# An antibody Fv against a Conchiformibius steedae carboxypeptidase regulatory-like domain-containing protein

Target sequence: MSLRLPRRAAVSSRYSGRGYIAGTGAGIVTVNGIPARRKIYLYDCASMRCVRSTWSAADGTYRLSHLDHRRDYLLLARDYKGEYEPVAYDFVRPKVDSG

Starting Fv, with each chain numbered sequentially: VH: QVQLTESGPGLVAPSQSLSITCTVSGFSLTSYHVHWVRQPPGKGLEWLVVIFKNGSAFYNSALKSRLSISKDNSKSQVFLKMNSLQTDDTAMYYCARLGEENYWGQGTTLTVSS VL: DIELTQSPATLSVTPGDSVSLSCRASQSVDTYLHWYQQKSHESPRLLIKYVSTLDSGIPSRFSGSGSGTDFTLSINSVETEDFGMYFCQQSSGLPYTFGGGTKLEIK

This is the structural model for those sequences.
Amino acid sequence: MSLRLPRRAAVSSRYSGRGYIAGTGAGIVTVNGIPARRKIYLYDCASMRCVRSTWSAADGTYRLSHLDHRRDYLLLARDYKGEYEPVAYDFVRPKVDSG
Amino acid sequence: QVQLTESGPGLVAPSQSLSITCTVSGFSLTSYHVHWVRQPPGKGLEWLVVIFKNGSAFYNSALKSRLSISKDNSKSQVFLKMNSLQTDDTAMYYCARLGEENYWGQGTTLTVSS
Amino acid sequence: DIELTQSPATLSVTPGDSVSLSCRASQSVDTYLHWYQQKSHESPRLLIKYVSTLDSGIPSRFSGSGSGTDFTLSINSVETEDFGMYFCQQSSGLPYTFGGGTKLEIK
Repeated sequence: MSLRLPRRAAVSSRYSGRGYIAGTGAGIVTVNGIPARRKIYLYDCASMRCVRSTWSAADGTYRLSHLDHRRDYLLLARDYKGEYEPVAYDFVRPKVDSG
Repeated sequence: QVQLTESGPGLVAPSQSLSITCTVSGFSLTSYHVHWVRQPPGKGLEWLVVIFKNGSAFYNSALKSRLSISKDNSKSQVFLKMNSLQTDDTAMYYCARLGEENYWGQGTTLTVSS
Repeated sequence: DIELTQSPATLSVTPGDSVSLSCRASQSVDTYLHWYQQKSHESPRLLIKYVSTLDSGIPSRFSGSGSGTDFTLSINSVETEDFGMYFCQQSSGLPYTFGGGTKLEIK
């Protein structure tokens, strides 16, 4: 079953803040266990609006910045070529930079 | 806390092989990538290789034929090997955890000289 | 490989001056552009990650800006401890690459 979600990020200050979501190390984004560059979409869990998008780095790492840290997000990494299934992380809560 | 420490032979003759060990503490090698970077004296930084948390690797293509990397997760050690050393491989060699938080070792000097 | 070109190669300034260092990428690196400081006989120190986010413990006189291919590190009111080498680094592509550096020196 395929789930179609909006892929155009909404520009709104209600999703902005000092929070960030980052994937580091081996990265969250892999294809068959190998780190990969993929388009990442971020959705507000409460509304399911697409609030941010970015490309992961070639090593699968990424950072989404300036997020309202009081919200939970769904993070979706998809294969823009359609060769592999998407990867999703639900209820991701942003961290706040300490300093 | 998070620490990386390089150890290597110091002085090696041309055409020989280098083995450098990076010992890490404060984090698991199954959770983070580890990178190797070198810096020739008075020059800039050159990225060499990453070993990913799952054990696969990506090498700088200019050096790929001479480099190999492996790790032992249980010993918290990453091993870098470089074959066919030349004098221009003389450099400080660093291991590092790069990303949202950056941690560098203090480096180990390799001198390649007759 | 993604080439990073830093300019100028050297900046000579008096403490209290404000300066800007340039880094230009041969192709877009999105926001995966980072800045390091390196003093003699030390490991590189991350200053700014992802274009504009200060690393923990970095003074607010440092700031970063730019997007895509053109990036700037700014130091507002240089202090004596700021002299040394500055490198940009991209993590968008593999291999990671570093710029050639800008030396910040006392006039």

All structures and binding effects described here are predicted by computation, and none is an experimental finding.

## The heavy-chain loops and their light-chain neighbors

Consider H:E100D + L:S91F (H: and L: mark the binder's heavy and light chains; target residues have no prefix). Relative to the incumbent, the best design so far, predicted affinity is sharply lowered. H:Glu100 in CDR-H3 forms a salt bridge with Arg63 and lies against Tyr20, Ala22 and Thr24, while L:Ser91 in CDR-L3 grazes Ala57. The mutant cannot be placed reliably. Aspartate may be too short, or phenylalanine too bulky.

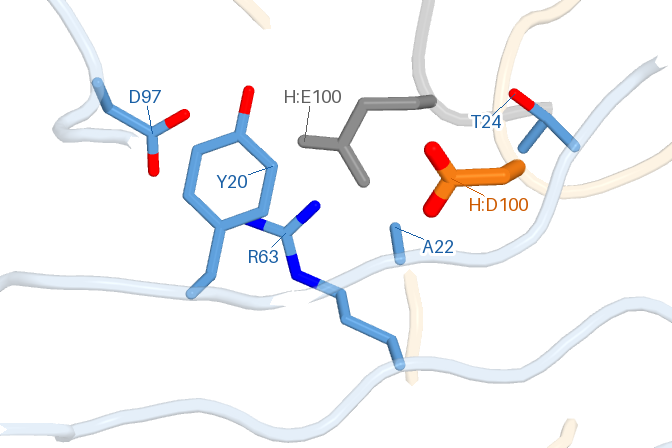
H:E100D beside Tyr20, Ala22, Thr24, Arg63 and Asp97, with the old side chain gray, the new one orange and target residues blue. Throughout, dashed lines are the polar contacts of just the one model drawn; the text counts only contacts that most of the models share.

The predicted effect of H:S31L on binding is neutral. Leucine in CDR-H1 only brushes Gly25 and Ala26, as serine does, and H:Phe52 loses contact with Asp59. The starting design stays.

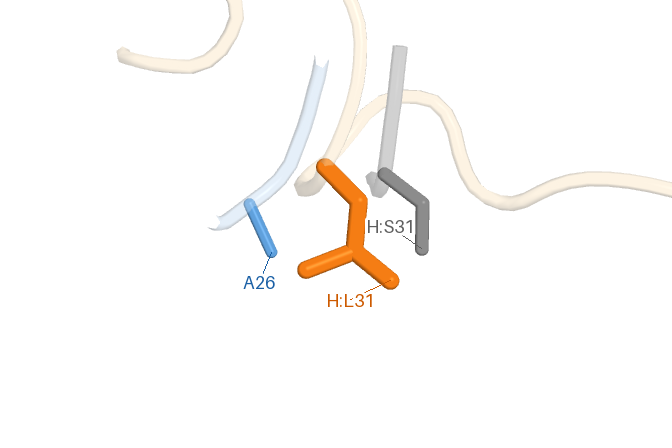
H:S31L beside Ala26.

Were the binder to take on L:Y50F, the expected result would be a large loss of binding. L:Tyr50 in CDR-L2 rests against Arg63, and the mutant has no dependable binding mode. Only a hydroxyl is removed, and it has no evident hydrogen bond to the target, so the contacts do not explain the loss.

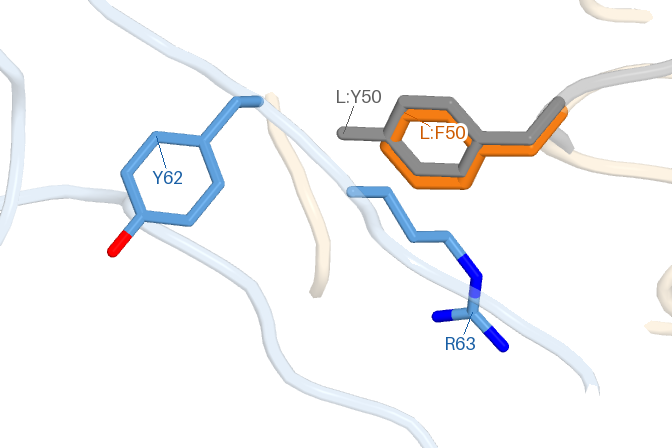
L:Y50F beside Tyr62 and Arg63.

What H:G99D + L:S91Q produces is much weaker predicted binding. H:Gly99 just reaches Thr24, as L:Ser91 does Ala57. Both replacements are larger and polar, which could be costly in a confined space, but the modelled complex is too uncertain to tell.

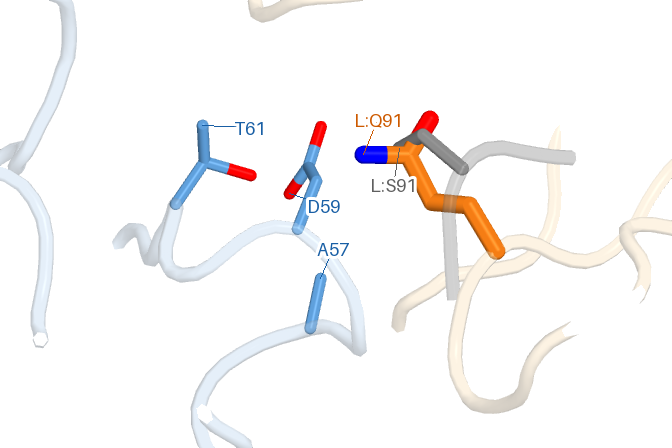
L:S91Q beside Ala57, Asp59 and Thr61.

After H:N54R, the binder is predicted to show a steep loss in affinity. H:Asn54 in CDR-H2 hydrogen-bonds to the backbone of Gly33, and no credible complex emerges with arginine. The longer, charged side chain probably cannot reproduce that short-range bond.

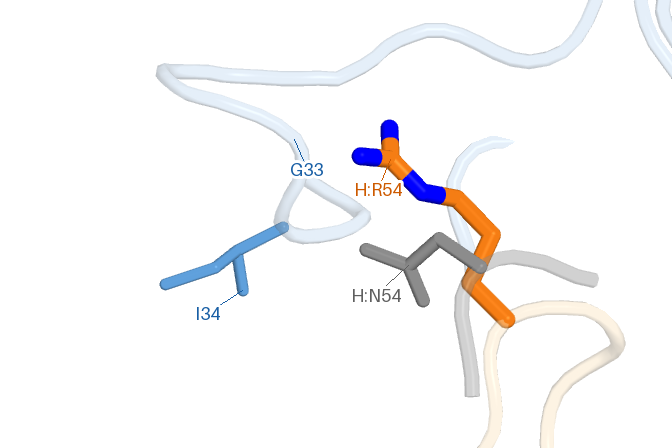
H:N54R beside Gly33 and Ile34.

Consider H:H33K + L:S91F. Computed affinity is greatly lowered, and the binder's position becomes uncertain. H:His33 in CDR-H1 lays its ring against Pro35, a fit that flexible lysine may not match. However, phenylalanine again replaces the small serine near Ala57, so either mutation could be responsible.

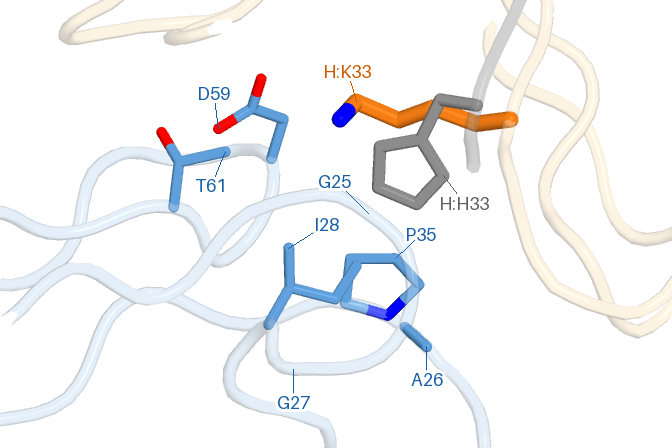
H:H33K among Gly25, Ala26, Gly27, Ile28, Pro35, Asp59 and Thr61.

The predicted effect of H:E100D + L:D30R is strongly negative, with no trustworthy complex. Both mutations alter salt bridges, from H:Glu100 to Arg63 and from L:Asp30 in CDR-L1 to Arg37. One shortens the acid and the other sets arginine against arginine, and their costs cannot be separated.

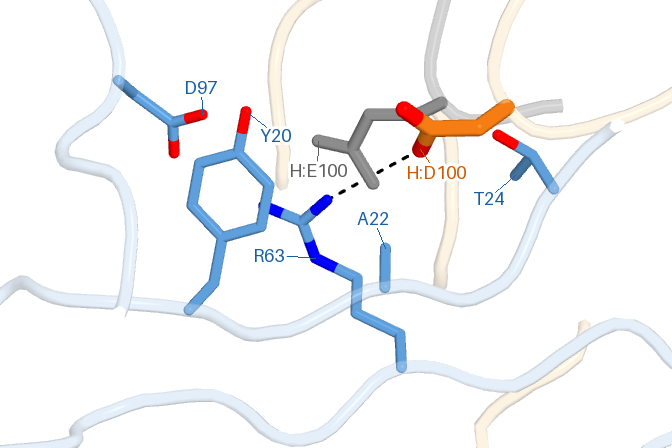
H:E100D beside Tyr20, Ala22, Thr24, Arg63 and Asp97.

Were the binder to take on H:G99S + L:Y50W, a large loss of binding would be expected. The mutant adds a side chain near Thr24 and enlarges the ring against Arg63. Tryptophan may fit poorly there, but without a settled binding mode that remains a guess.

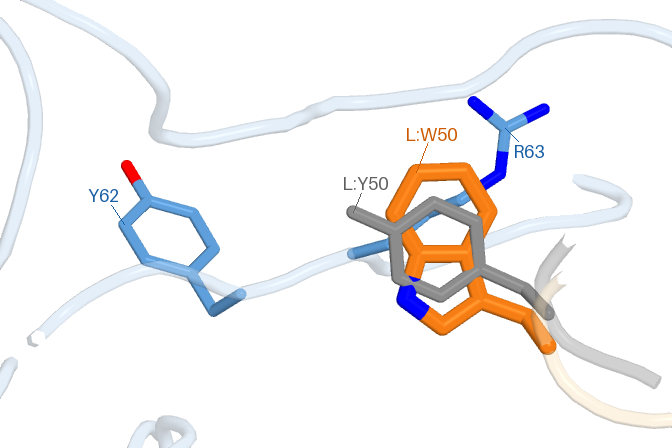
L:Y50W beside Tyr62 and Arg63.

What H:F52P produces is far weaker computed binding. H:Phe52 in CDR-H2 covers Pro35 and Asp59, and the mutant docks unconvincingly. Proline removes that aromatic surface and restricts the backbone, so it may also distort the loop. The starting design is still the incumbent.

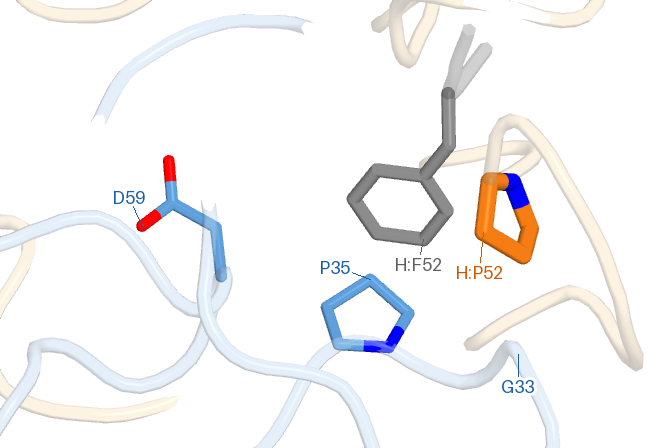
H:F52P beside Gly33, Pro35 and Asp59.

## The light-chain loops and CDR-H3

After L:Y50F + L:S92W, the binder shows a predicted gain in affinity, and this mutant becomes the incumbent. L:Phe50 still lies against Arg63. In CDR-L3, L:Ser92 hydrogen-bonds to Arg37 and makes a backbone-to-backbone bond with Ala58. L:Trp92 keeps the Ala58 bond, bonds to Arg37 through its own backbone, and spreads over Arg37, Trp55 and Ala57.

Nearby, L:Tyr32 gains a hydrogen bond to the Thr61 backbone and leaves Ser56, while L:Asp30 loses its salt bridge. Because L:Y50F alone is unfavorable, tryptophan is the likelier source of the gain. Its broad ring suits both an arginine and an aromatic neighbor.

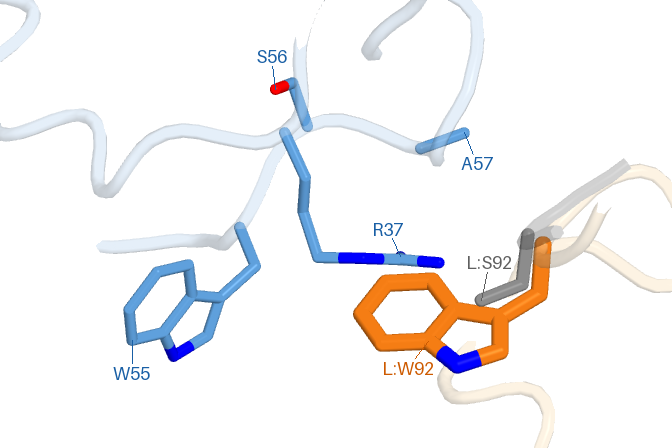
L:S92W beside Arg37, Trp55, Ser56 and Ala57.

Consider L:S91H. Predicted affinity is lowered, and the incumbent stays. Histidine adds only a glancing contact with Thr61 to the one with Ala57. Meanwhile H:Glu100 leaves Tyr20, and L:Thr53 loses a hydrogen bond to Arg63. The ring may disturb its neighbors while contributing little itself.

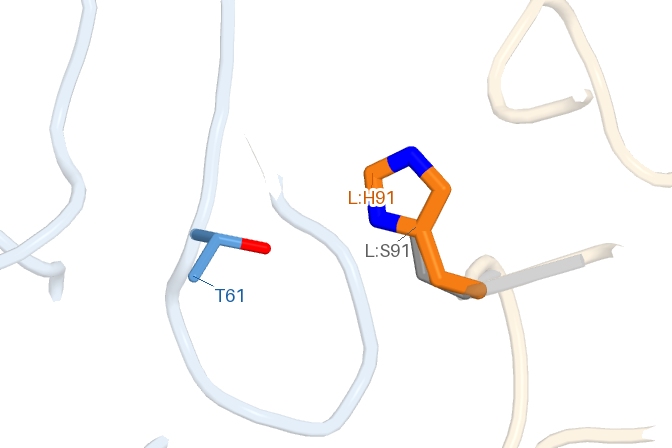
L:S91H beside Thr61.

The computed effect of L:T31I is neutral, so it is not kept. L:Thr31 in CDR-L1 has no consistent target contact, and isoleucine only skims Arg63. L:Tyr32 regains Ser56, and the L:Thr53 bond disappears without an evident net cost.

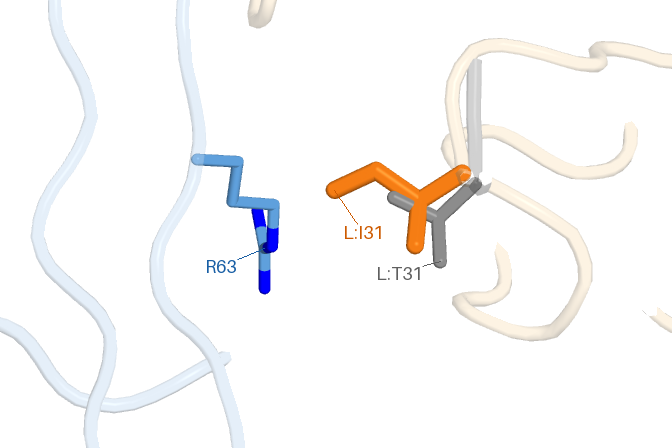
L:T31I beside Arg63.

Were the binder to take on H:E100S + L:F50Y, the predicted result would be a severe loss of binding, with no reliable placement. Both positions contact Arg63. Tyrosine restores the starting residue, so suspicion falls on serine, which has neither the charge for the salt bridge nor the reach of glutamate.

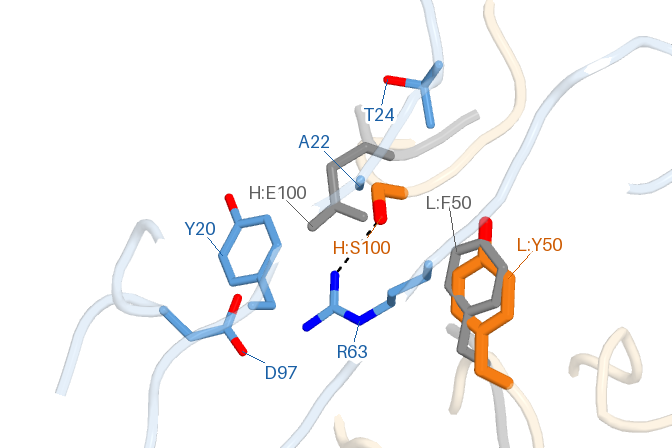
H:E100S + L:F50Y beside Tyr20, Ala22, Thr24, Arg63 and Asp97.

What L:Y96M produces is essentially unaltered predicted binding. L:Tyr96 in CDR-L3 both touches and hydrogen-bonds to Asp59, whereas methionine hardly reaches it, and the L:Thr53 bond is again lost. Tyrosine stays, although its hydrogen bond appears dispensable.

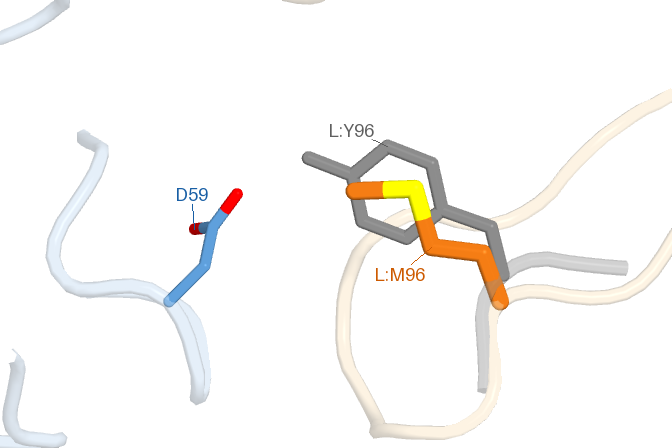
L:Y96M beside Asp59.

After H:G99V + L:F50Y, the binder shows a computed gain in affinity, and both mutations enter the incumbent. L:Tyr50 lies against Arg63, as phenylalanine does. H:Val99 has no consistent target contact, losing even glycine's light touch on Thr24. The contact between H:Glu100 and Tyr20 goes too, as does the L:Thr53 bond.

These contacts do not explain the gain. Valine might stiffen CDR-H3, or the restored tyrosine might suit Arg63 better, but neither is tested alone here.

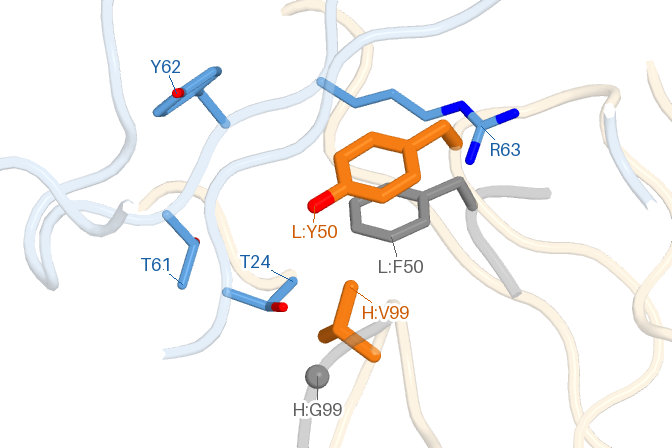
H:G99V + L:F50Y beside Thr24, Thr61, Tyr62 and Arg63.

Consider L:W92M. Predicted affinity is drastically lowered, and the complex is no longer well defined. Methionine could in principle make the same backbone bonds, so the loss points to the tryptophan ring and its coverage of Arg37, Trp55 and Ala57. A flexible hydrophobic chain seems a poor substitute.

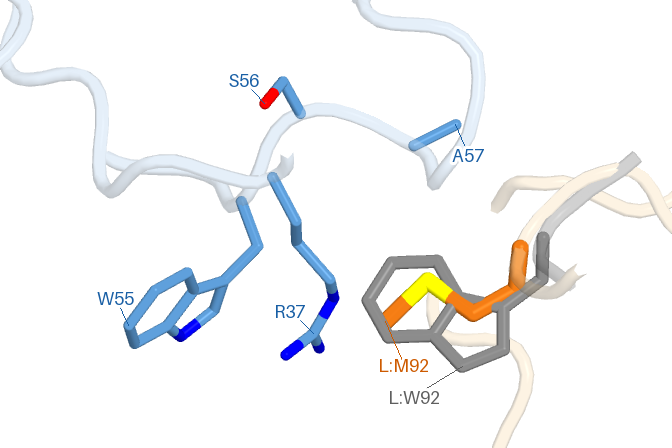
L:W92M beside Arg37, Trp55, Ser56 and Ala57.

## CDR-H2 and CDR-H1

The predicted effect of H:K53Y is positive, and the mutation is carried forward. H:Lys53 in CDR-H2 offers a hydrogen bond to the Gly25 backbone, whereas tyrosine settles against Gly25, Ala26 and Ile28. H:Ser31 gains a backbone-to-backbone bond with Ala26, and H:His33 now touches Gly25 and bonds to its backbone. The ring probably suits these small and nonpolar residues, and may help seat their loop against CDR-H1.

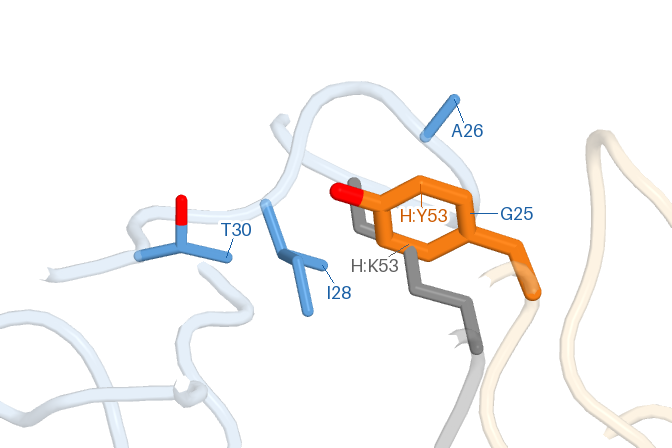
H:K53Y beside Gly25, Ala26, Ile28 and Thr30.

Were the binder to take on H:S31G, no appreciable change in binding would be expected. The bond to Ala26 uses only backbone atoms, and glycine preserves it. Serine stays in the incumbent.

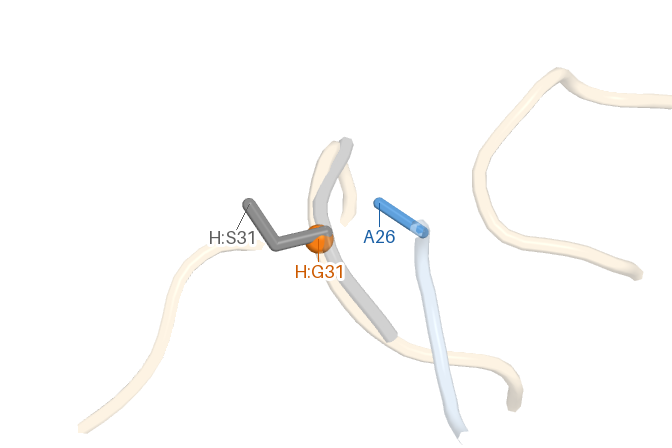
H:S31G beside Ala26.

## The interface as a whole

The best design carries H:K53Y + H:G99V + L:S92W, with L:Tyr50 restored. It is predicted to bind far better than the starting Fv, and its modelled interface is moderately confident.

Final sequence: VH: QVQLTESGPGLVAPSQSLSITCTVSGFSLTSYHVHWVRQPPGKGLEWLVVIFYNGSAFYNSALKSRLSISKDNSKSQVFLKMNSLQTDDTAMYYCARLVEENYWGQGTTLTVSS VL: DIELTQSPATLSVTPGDSVSLSCRASQSVDTYLHWYQQKSHESPRLLIKYVSTLDSGIPSRFSGSGSGTDFTLSINSVETEDFGMYFCQQSWGLPYTFGGGTKLEIK

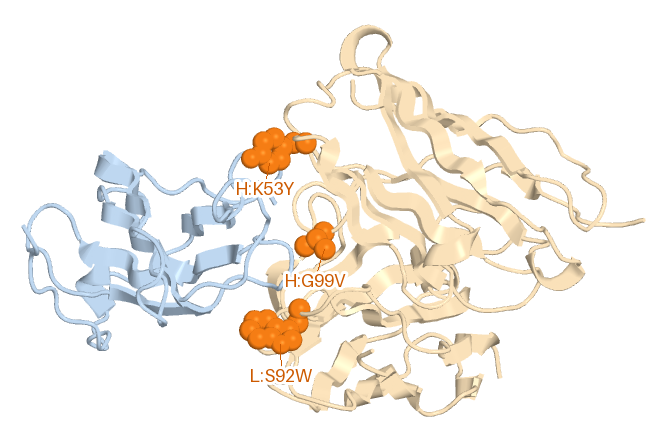
The whole final complex, with the target pale blue, the binder pale orange and side chains that differ from the start as orange spheres.

The predictions favor aromatic rings on two patches of this target: L:Trp92 across Arg37, Trp55 and Ala57, and H:Tyr53 along Gly25, Ala26 and Ile28. They also favor keeping H:Phe52 over Pro35 and the short, polar H:Asn54 at the Gly33 backbone. At Arg63 they support H:Glu100, although it lies near the like-charged Asp97, together with L:Tyr50. The evidence for that glutamate, for H:His33 and for H:Val99 comes only from paired mutations.

L:Ser91 is best left small, since every mutant that enlarges it fares worse in the predictions. H:Ser31, L:Thr31 and L:Tyr96 tolerate the replacements tried, without gain. The changes to avoid are proline in place of H:Phe52, arginine in place of H:Asn54, methionine in place of L:Trp92 and, less certainly, a shorter side chain in place of H:Glu100. Removing the hydroxyl of L:Tyr50 is also risky, as it is tolerated here only alongside L:Trp92.